Editing an antibody Fv against Novel plant SNARE 13

The target was Novel plant SNARE 13 isoform X3, from Mesangiospermae, possibly a single domain of it.

Target sequence: MATSLQMSPQVEQILGEIRDNFRFLANGFQRLDKIKDSNRQSKQLEELKDKMVECKRLIKEFDREIKDEEGKNPPEVNKQLNDEKQSMVSVTVPRWKGKKVRRTNKSLTSFYK

Starting VH and VL, each numbered sequentially: VH: QVQLVQSGSELKKPGASVKVSCKASGYTFTSSFMNWVRQAPGQGLEWMGWIRVSRGKPTYAQGFTGRFVFSLDTSVSTAYLQISSLKAEDTAVYYCARTPSPSSRGSPSKYGMDVWGQGTTVTVSS VL: DIQMTQSPSTLSASVGDRVTITCRASQSVSKKLAWYQQKPGKAPKLLIYKASNLQSGVPSRFSGSGSGTEFTLTISSLQPDDFATYYCQQSRSFPITFGQGTKLEIK

Predicted structure:
């Protein structure tokens, strides 16, 4: 991902938190495969589901913010921000089914439609 | 109960170093940004920069990219400001102030610095 | 850098007065503006964020308005606790910048 030196404070905050949440999700689904205790597995899965909902909210907030700033940014900055948005909506997230995590090639937005 | 507590005032000579601490409590430290703000005697507020607590990534305002270093110890929920090669013009009150996470649903303060430390006076005189 | 200019620099007023402080940005900051109150020897306190939203715990006599380059902080009926210095702050662009301050004095 390209670094933009012209990001606003709000865009930097939102983008950073989305990236932190993606890291949490990736690590969390990896650990979920190794948990044998069904109570611990269910608790972990609930936490991951909450993070996915929050990621969707943050991506919508990111989209709203970059559109609000679009008229005041150079065109190349707007392109970088839109490329970042597309990257985030295309992130593959494991799909939970019952007691076993199933990995699918779907974006975060389609996962919660 | 959200609180930022800073270390005590410092009297220093030119050329010395100082490290100001800012201990956070009552909230999730790693889901925020910590700002550092300077106020010289009788003057207004000046933003020095901020550090993203989750990654330890600082952003410095122009003029603060040299002798000023932001750092963290997340194990004790503490942010630090270190100033090296102190000069008389570094004499000021230094504040830490948080900007809360955008993930805080309905949080009105994410567009401002909602909690401030009490300030640390650094006096540099020969 | 976006320069924030407050007016007036000093304001004298009596308890009960309606007081208005103006903040002007050198470039549009949309609604990304905050207001702070600071008393001598104390840290600043957030009053208003996003131009017009009242921070929790701040009395309703405080209000903010504006967008773009012109902003106001209004105190509808001045109280003794309101004598302080007030700062506006933009967060549209790095670096984050403050106005030079408006000192509100009792007269």
């Amino acid at each position: 991902m390209a670094t933009s030196l012209q990001m606003s404070p709000q865009v930097e905050q939102i983008l950073g938190e989305i990236r932190d949440n993606f890291r949490f999700l990736a690590n969390g689904f990896q650990r979920l495969d190794k948990i044998k205790d069904s109570n611990r597995q269910s608790k972990q899965l609930e936490e991951l589901k909450d993070k996915m909902v929050e990621c969707k909210r943050l991506i919508k907030e990111f989209d709203r913010e970059i559109k609000d700033e679009e008229g005041k940014n150079p065109p190349e900055v707007n392109k970088q921000l839109n490329d970042e948005k597309q990257s985030m909506v295309s992130v593959t997230v494991p799909r939970w089914k019952g007691k076993k995590v199933r990995r699918t090639n779907k974006s975060l937005t389609s996962f919660y439609k | 109960q959200v609180q930022l507590v800073q270390s005590g005032s410092e009297l220093k000579k030119p050329g010395a170093s100082v490290k100001v601490s800012c201990k956070a409590s009552g909230y999730t430290f790693t889901s925020s940004f910590m700002n550092w703000v300077r106020q010289a005697p009788g003057q207004g507020l000046e933003w020095m920069g901020w550090i993203r607590v989750s990654r330890g990534k600082p952003t410095y305002a122009q003029g603060f990219t040299g002798r000023f270093v932001f750092s963290l110890d997340t194990s004790v929920s503490t942010a630090y400001l270190q100033i090296s090669s102190l000069k008389a013009e570094d004499t000021a009150v230094y504040y830490c102030a948080r900007t809360p996470s955008p993930s805080s649903r309905g949080s009105p303060s994410k567009y401002g610095m909602d909690v401030w430390g009490q300030g640390t006076t650094v006096t540099v005189s020969s | 850098d976006i320069q924030m200019t407050q007016s007036p620099s000093t304001l004298s007023a009596s308890v009960g007065d309606r007081v208005t402080i103006t903040c002007r940005a050198s470039q549009s900051v949309s609604k990304k503006l905050a207001w702070y109150q600071q008393k001598p020897g104390k840290a600043p306190k957030l009053l208003i964020y996003k131009a017009s939203n009242l921070q929790s715990g701040v009395p309703s006599r405080f209000s903010g308005s504006g967008s773009g380059t012109e902003f106001t902080l209004t105190i509808s009926s001045l109280q003794p606790d309101d004598f302080a210095t007030y700062y506006c702050q933009q967060s549209r662009s790095f670096p984050i910048t403050f106005g030079q301050g408006t000192k509100l004095e009792i007269k």

All structures and binding effects here were computed, and only experiments could confirm them.

Candidate 1. The edits were VH Pro102 to Leu, VL Ser93 to Asp and VL Phe94 to Tyr. On the target, Pro102 had packed against Gln13 and Ile14, Ser93 had grazed Pro9, and Phe94 had rested on Pro9 and Glu12. Together, the edits improved predicted binding, making this the incumbent. Leu102 extended its packing to the target's Glu17 and Leu58, Tyr94 hydrogen-bonded to Glu12, and Asp93 still only grazed Pro9. Fuller packing and the added hydroxyl may both have helped.

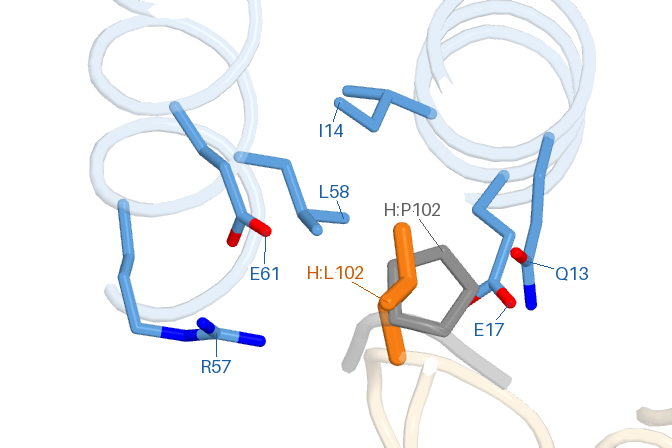
VH Pro102 to Leu near target Ile14, Glu17 and Leu58, with the old side chain gray, the new one orange and target residues blue. In every panel, a dashed line is a polar contact in that particular model; some don't hold up in repeat predictions, and the text doesn't count them.

Candidate 2. VH Leu102, lying against the target's Gln13, Ile14, Glu17 and Leu58, was returned to Pro. With proline in place, the binder was predicted to fall far short of the incumbent. No reliable pose emerged. Proline lacks leucine's reach and backbone NH, although the starting design had accommodated it, so the penalty apparently depended on the two VL edits.

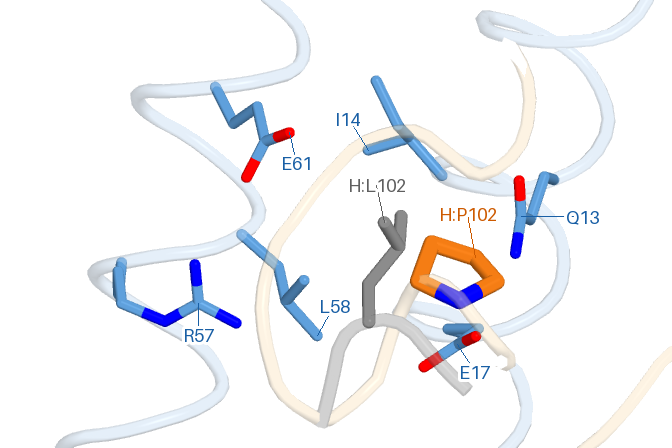
VH Leu102 to Pro, overlaid on the earlier pose near target Ile14, Glu17 and Leu58.

Candidate 3. VH Ser103, which hydrogen-bonded to the target's Glu17 and Glu54, became Gly. Predicted binding was about equal to that of the incumbent, which stayed. Glycine's backbone bonded to the target's Glu17 and Arg57, perhaps offsetting the lost hydroxyl.

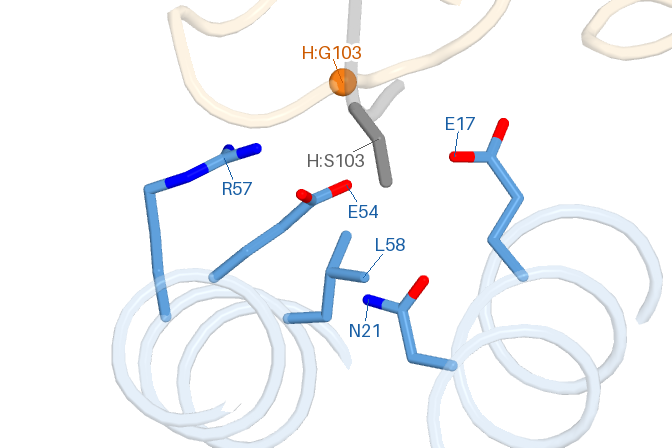
VH Ser103 to Gly near target Glu17, Glu54 and Arg57.

Candidate 4. VL Ser30, in CDR-L1, hydrogen-bonded to the target's Asp68 and was changed to Glu. This edit was a large predicted setback, leaving the binding pose uncertain. A carboxylate was probably repelled by the target's acidic patch of Glu65, Asp68 and Glu69.

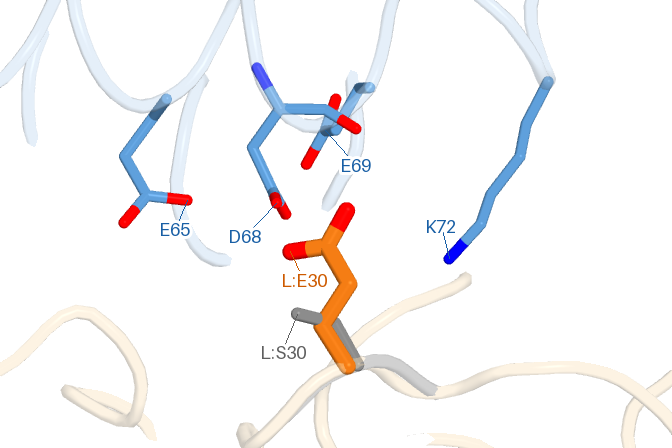
VL Ser30 to Glu, overlaid on the earlier pose near target Glu65, Asp68 and Glu69.

Candidate 5. The edits were VH Ser54 to Asn, VH Ser101 to Trp and VL Val29 to Thr. The serines had hydrogen-bonded to the target's Asp20 and Glu17 respectively, while the valine had no lasting contact. With these in place, the modelled binder did far worse than the incumbent and had no dependable pose. Tryptophan may have crowded the target helix, but no edit was tested alone.

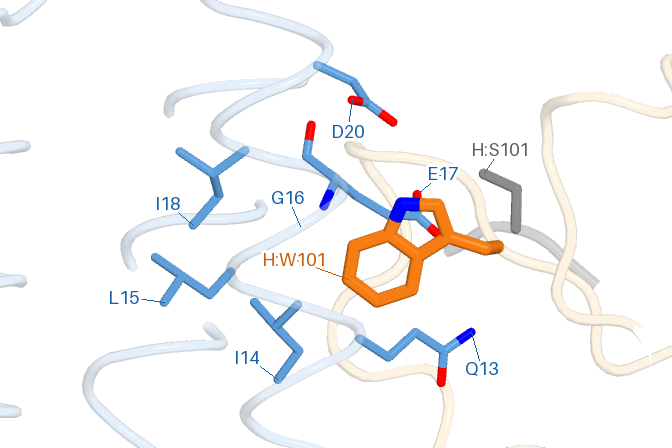
VH Ser101 to Trp, overlaid on the earlier pose near target Gln13, Gly16 and Glu17.

Candidate 6. VH Leu102 became Gly and VH Ser103 became Tyr. The leucine had packed around the target's Ile14 and Leu58, and the serine had bonded to Glu17 and Glu54. Predicted binding was far poorer than the incumbent's, with no clear placement on the target. Lost hydrophobic packing, a bulky ring in a serine's space, or both could have been responsible.

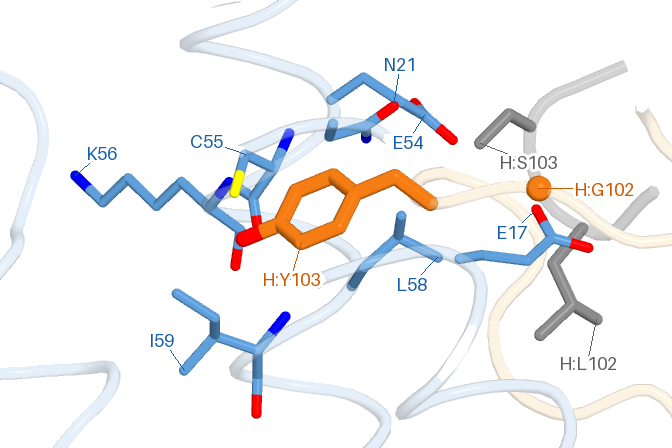
VH Leu102 to Gly and Ser103 to Tyr, overlaid on the earlier pose near target Glu17, Glu54 and Leu58.

Candidate 7. VH Ser101, bonded to the target's Glu17, became Arg, and VL Lys32, salt-bridged to the target's Glu65, Asp68 and Glu69, became Asn. The pair was a major setback for predicted binding, and no trustworthy pose was found. Neutral asparagine could not replace those salt bridges, and arginine may have been too long despite its complementary charge.

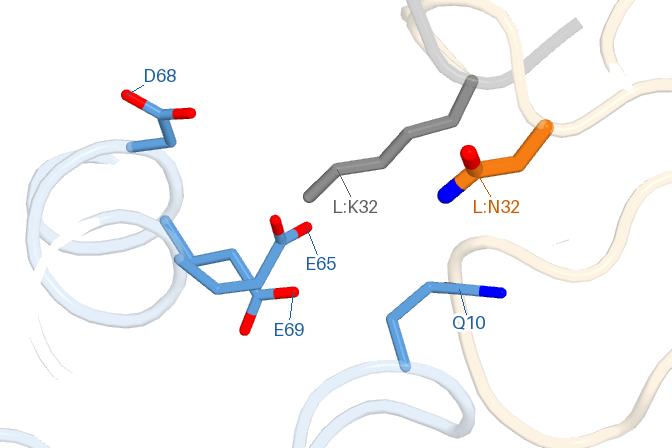
VL Lys32 to Asn near target Gln10, Glu65, Asp68 and Glu69.

Candidate 8. The edits, all in VH, were Arg52 to Ser, Lys57 to Tyr and Tyr111 to Asn. On the target, Arg52 had bonded to the Gly16 backbone and paired with Asp20, Lys57 had paired with Glu12, and Tyr111 had contacted Gln10 and Glu61. So edited, the binder was predicted to underperform the incumbent. Ser52 made no stable contact, Tyr57 lay against the target's Met1, and Asn111 only brushed Gln10. Losing two salt bridges and aromatic packing plausibly accounted for the decline.

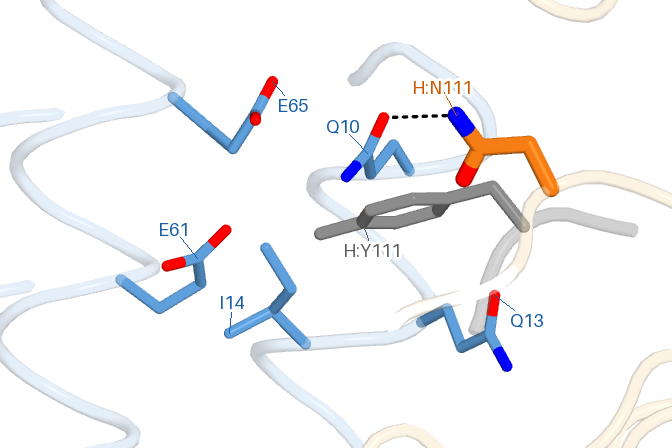
VH Tyr111 to Asn near target Gln10 and Glu61.

Candidate 9. VH Thr99, in CDR-H3, had only skimmed the target's Gln13 and was changed to Arg. Predicted binding surpassed the incumbent's, and the edit was carried forward. Arginine hydrogen-bonded to the target's Gln10 and Gln13, its long side chain apparently spanning a gap that threonine could not.

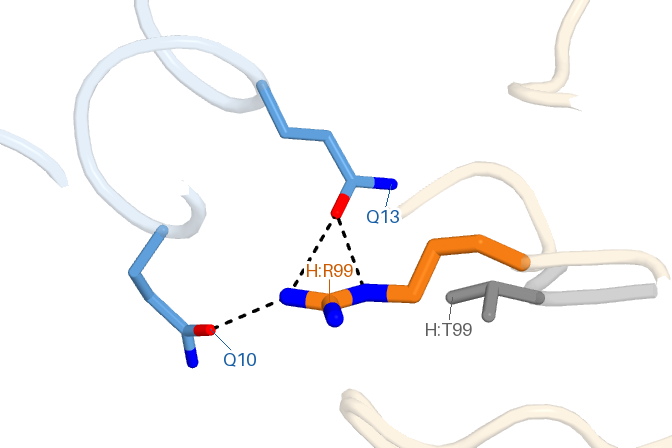
VH Thr99 to Arg near target Gln10 and Gln13.

Candidate 10. VH Arg99, bonded to the target's Gln10 and Gln13, was returned to Thr, and VL Tyr94, which contacted the target's Pro9 and Glu12, became Gln. These edits sharply weakened predicted binding and left the pose unresolved. Only Gln94 distinguished this sequence from candidate 1, suggesting that the aromatic ring against the target's Pro9 mattered.

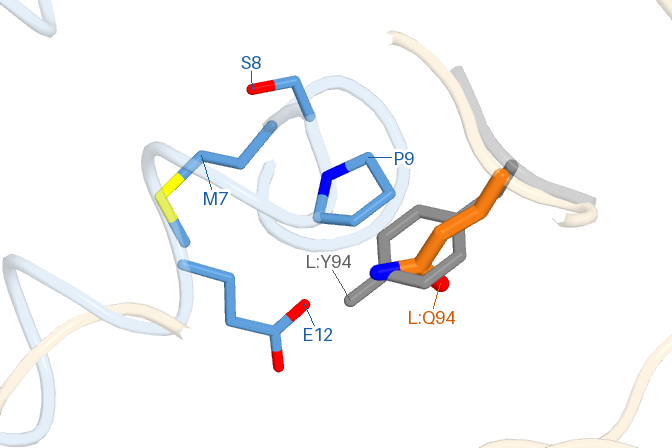
VL Tyr94 to Gln, overlaid on the earlier pose near target Pro9 and Glu12.

Candidate 11. The edits, all in VH, were Arg55 to Ser, Arg99 to Ile and Ser101 to Glu. On the target, these residues had respectively lain against Arg23, bonded to Gln10 and Gln13, and bonded to Glu17. With all three in place, the binder was predicted to trail the incumbent badly, without a credible pose. Isoleucine could not make arginine's side-chain hydrogen bonds, and glutamate may have repelled the target's Glu17.

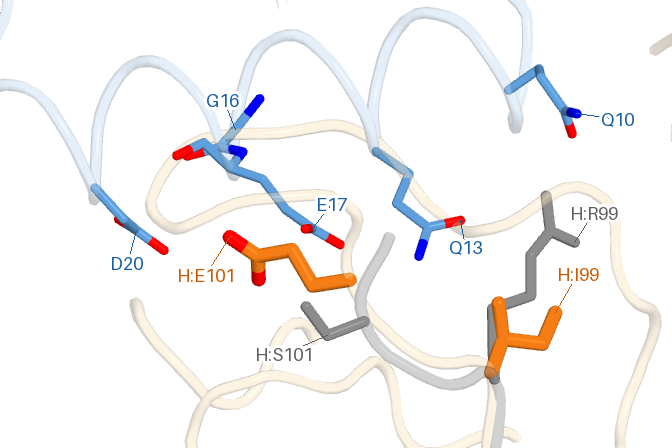
VH Ser101 to Glu and Arg99 to Ile, overlaid on the earlier pose near target Gln10, Gln13 and Glu17.

Candidate 12. VH Ser32 became Gly and VH Ser104 became Asp, neither serine having had a persistent target contact. Predicted binding was better than the incumbent's, and both edits were kept. Gly32 just reached the target's Gln13 and Glu17, Asp104 stayed clear, and VH Ser103 lost its bonds to Glu17. The contacts did not explain the gain, which may have reflected altered loop shape.

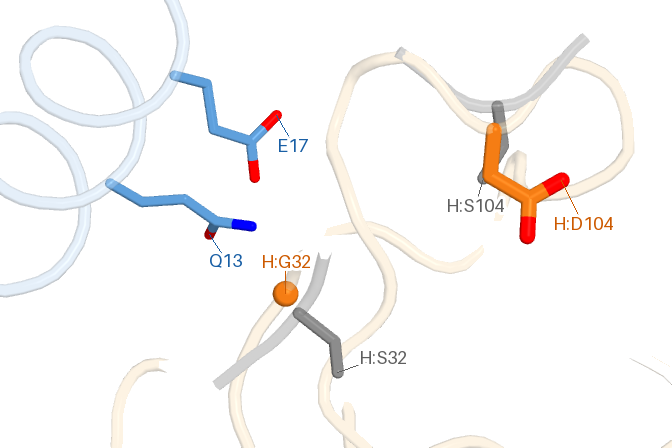
VH Ser32 to Gly and Ser104 to Asp, with target Gln13 and Glu17.

Candidate 13. VH Thr59, in CDR-H2, had lightly touched the target's Glu12 and became Arg. The edit was roughly neutral for predicted binding and was not kept. Arginine formed a salt bridge with Glu12, but VH Arg52 lost its packing on the target's Gly16, possibly cancelling the benefit.

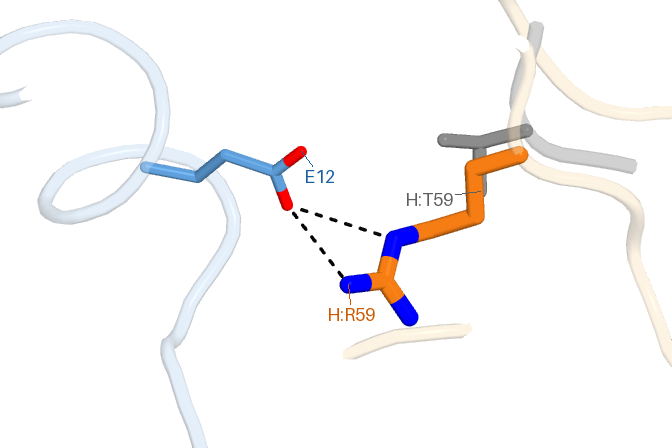
VH Thr59 to Arg near target Glu12.

Candidate 14. The edits, all in VH, were Ser101 to Ile, Leu102 to Lys and Tyr111 to Phe. On the target, Ser101 had bonded to Glu17, Leu102 had packed around Ile14 and Leu58, and Tyr111 had rested on Gln10. With these in place, the binder fell far behind the incumbent in predicted binding. The pose shifted, and Ile101 and Lys102 made only glancing contacts, while Phe111 packed against the target's Gln10 and Ile14. Losing the serine's hydroxyl and putting a charge on a hydrophobic patch probably dislodged the loop.

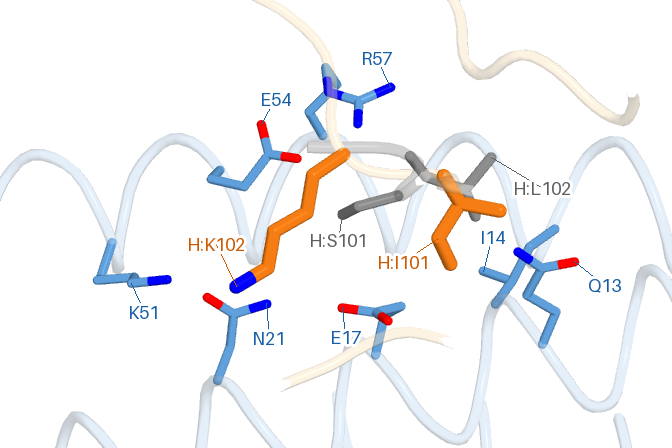
VH Leu102 to Lys and Ser101 to Ile near target Ile14, Glu17 and Arg57.

Candidate 12 was the best design, with a confidently modelled interface and far better predicted binding than the start. It carried VH Gly32, Arg99, Leu102 and Asp104, and VL Asp93 and Tyr94.

Final sequences: VH: QVQLVQSGSELKKPGASVKVSCKASGYTFTSGFMNWVRQAPGQGLEWMGWIRVSRGKPTYAQGFTGRFVFSLDTSVSTAYLQISSLKAEDTAVYYCARRPSLSDRGSPSKYGMDVWGQGTTVTVSS VL: DIQMTQSPSTLSASVGDRVTITCRASQSVSKKLAWYQQKPGKAPKLLIYKASNLQSGVPSRFSGSGSGTEFTLTISSLQPDDFATYYCQQSRDYPITFGQGTKLEIK

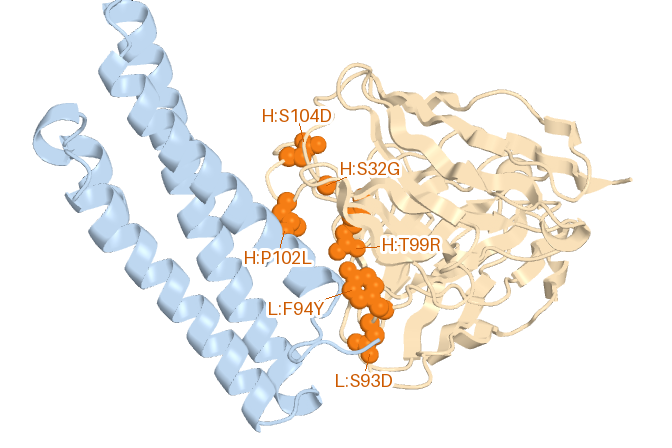
The whole final complex, with the target pale blue, the binder pale orange and side chains that differ from the start as orange spheres.

The predictions favored leucine at VH 102 against the target's Ile14 and Leu58, a long hydrogen-bond donor at VH 99 for Gln10 and Gln13, and an aromatic ring at VL 94 over Pro9. These had the clearest support. They also favored keeping serine at VL 30 beside the target's Asp68. Evidence from combined edits supported positive charges at VL 32 and VH 52, facing the target's Glu65, Asp68 and Asp20, and a small polar residue at VH 101, facing Glu17. The modelled results argued against acidic side chains beside the target's carboxylates and, less certainly, against bulk at VH 101 or 103.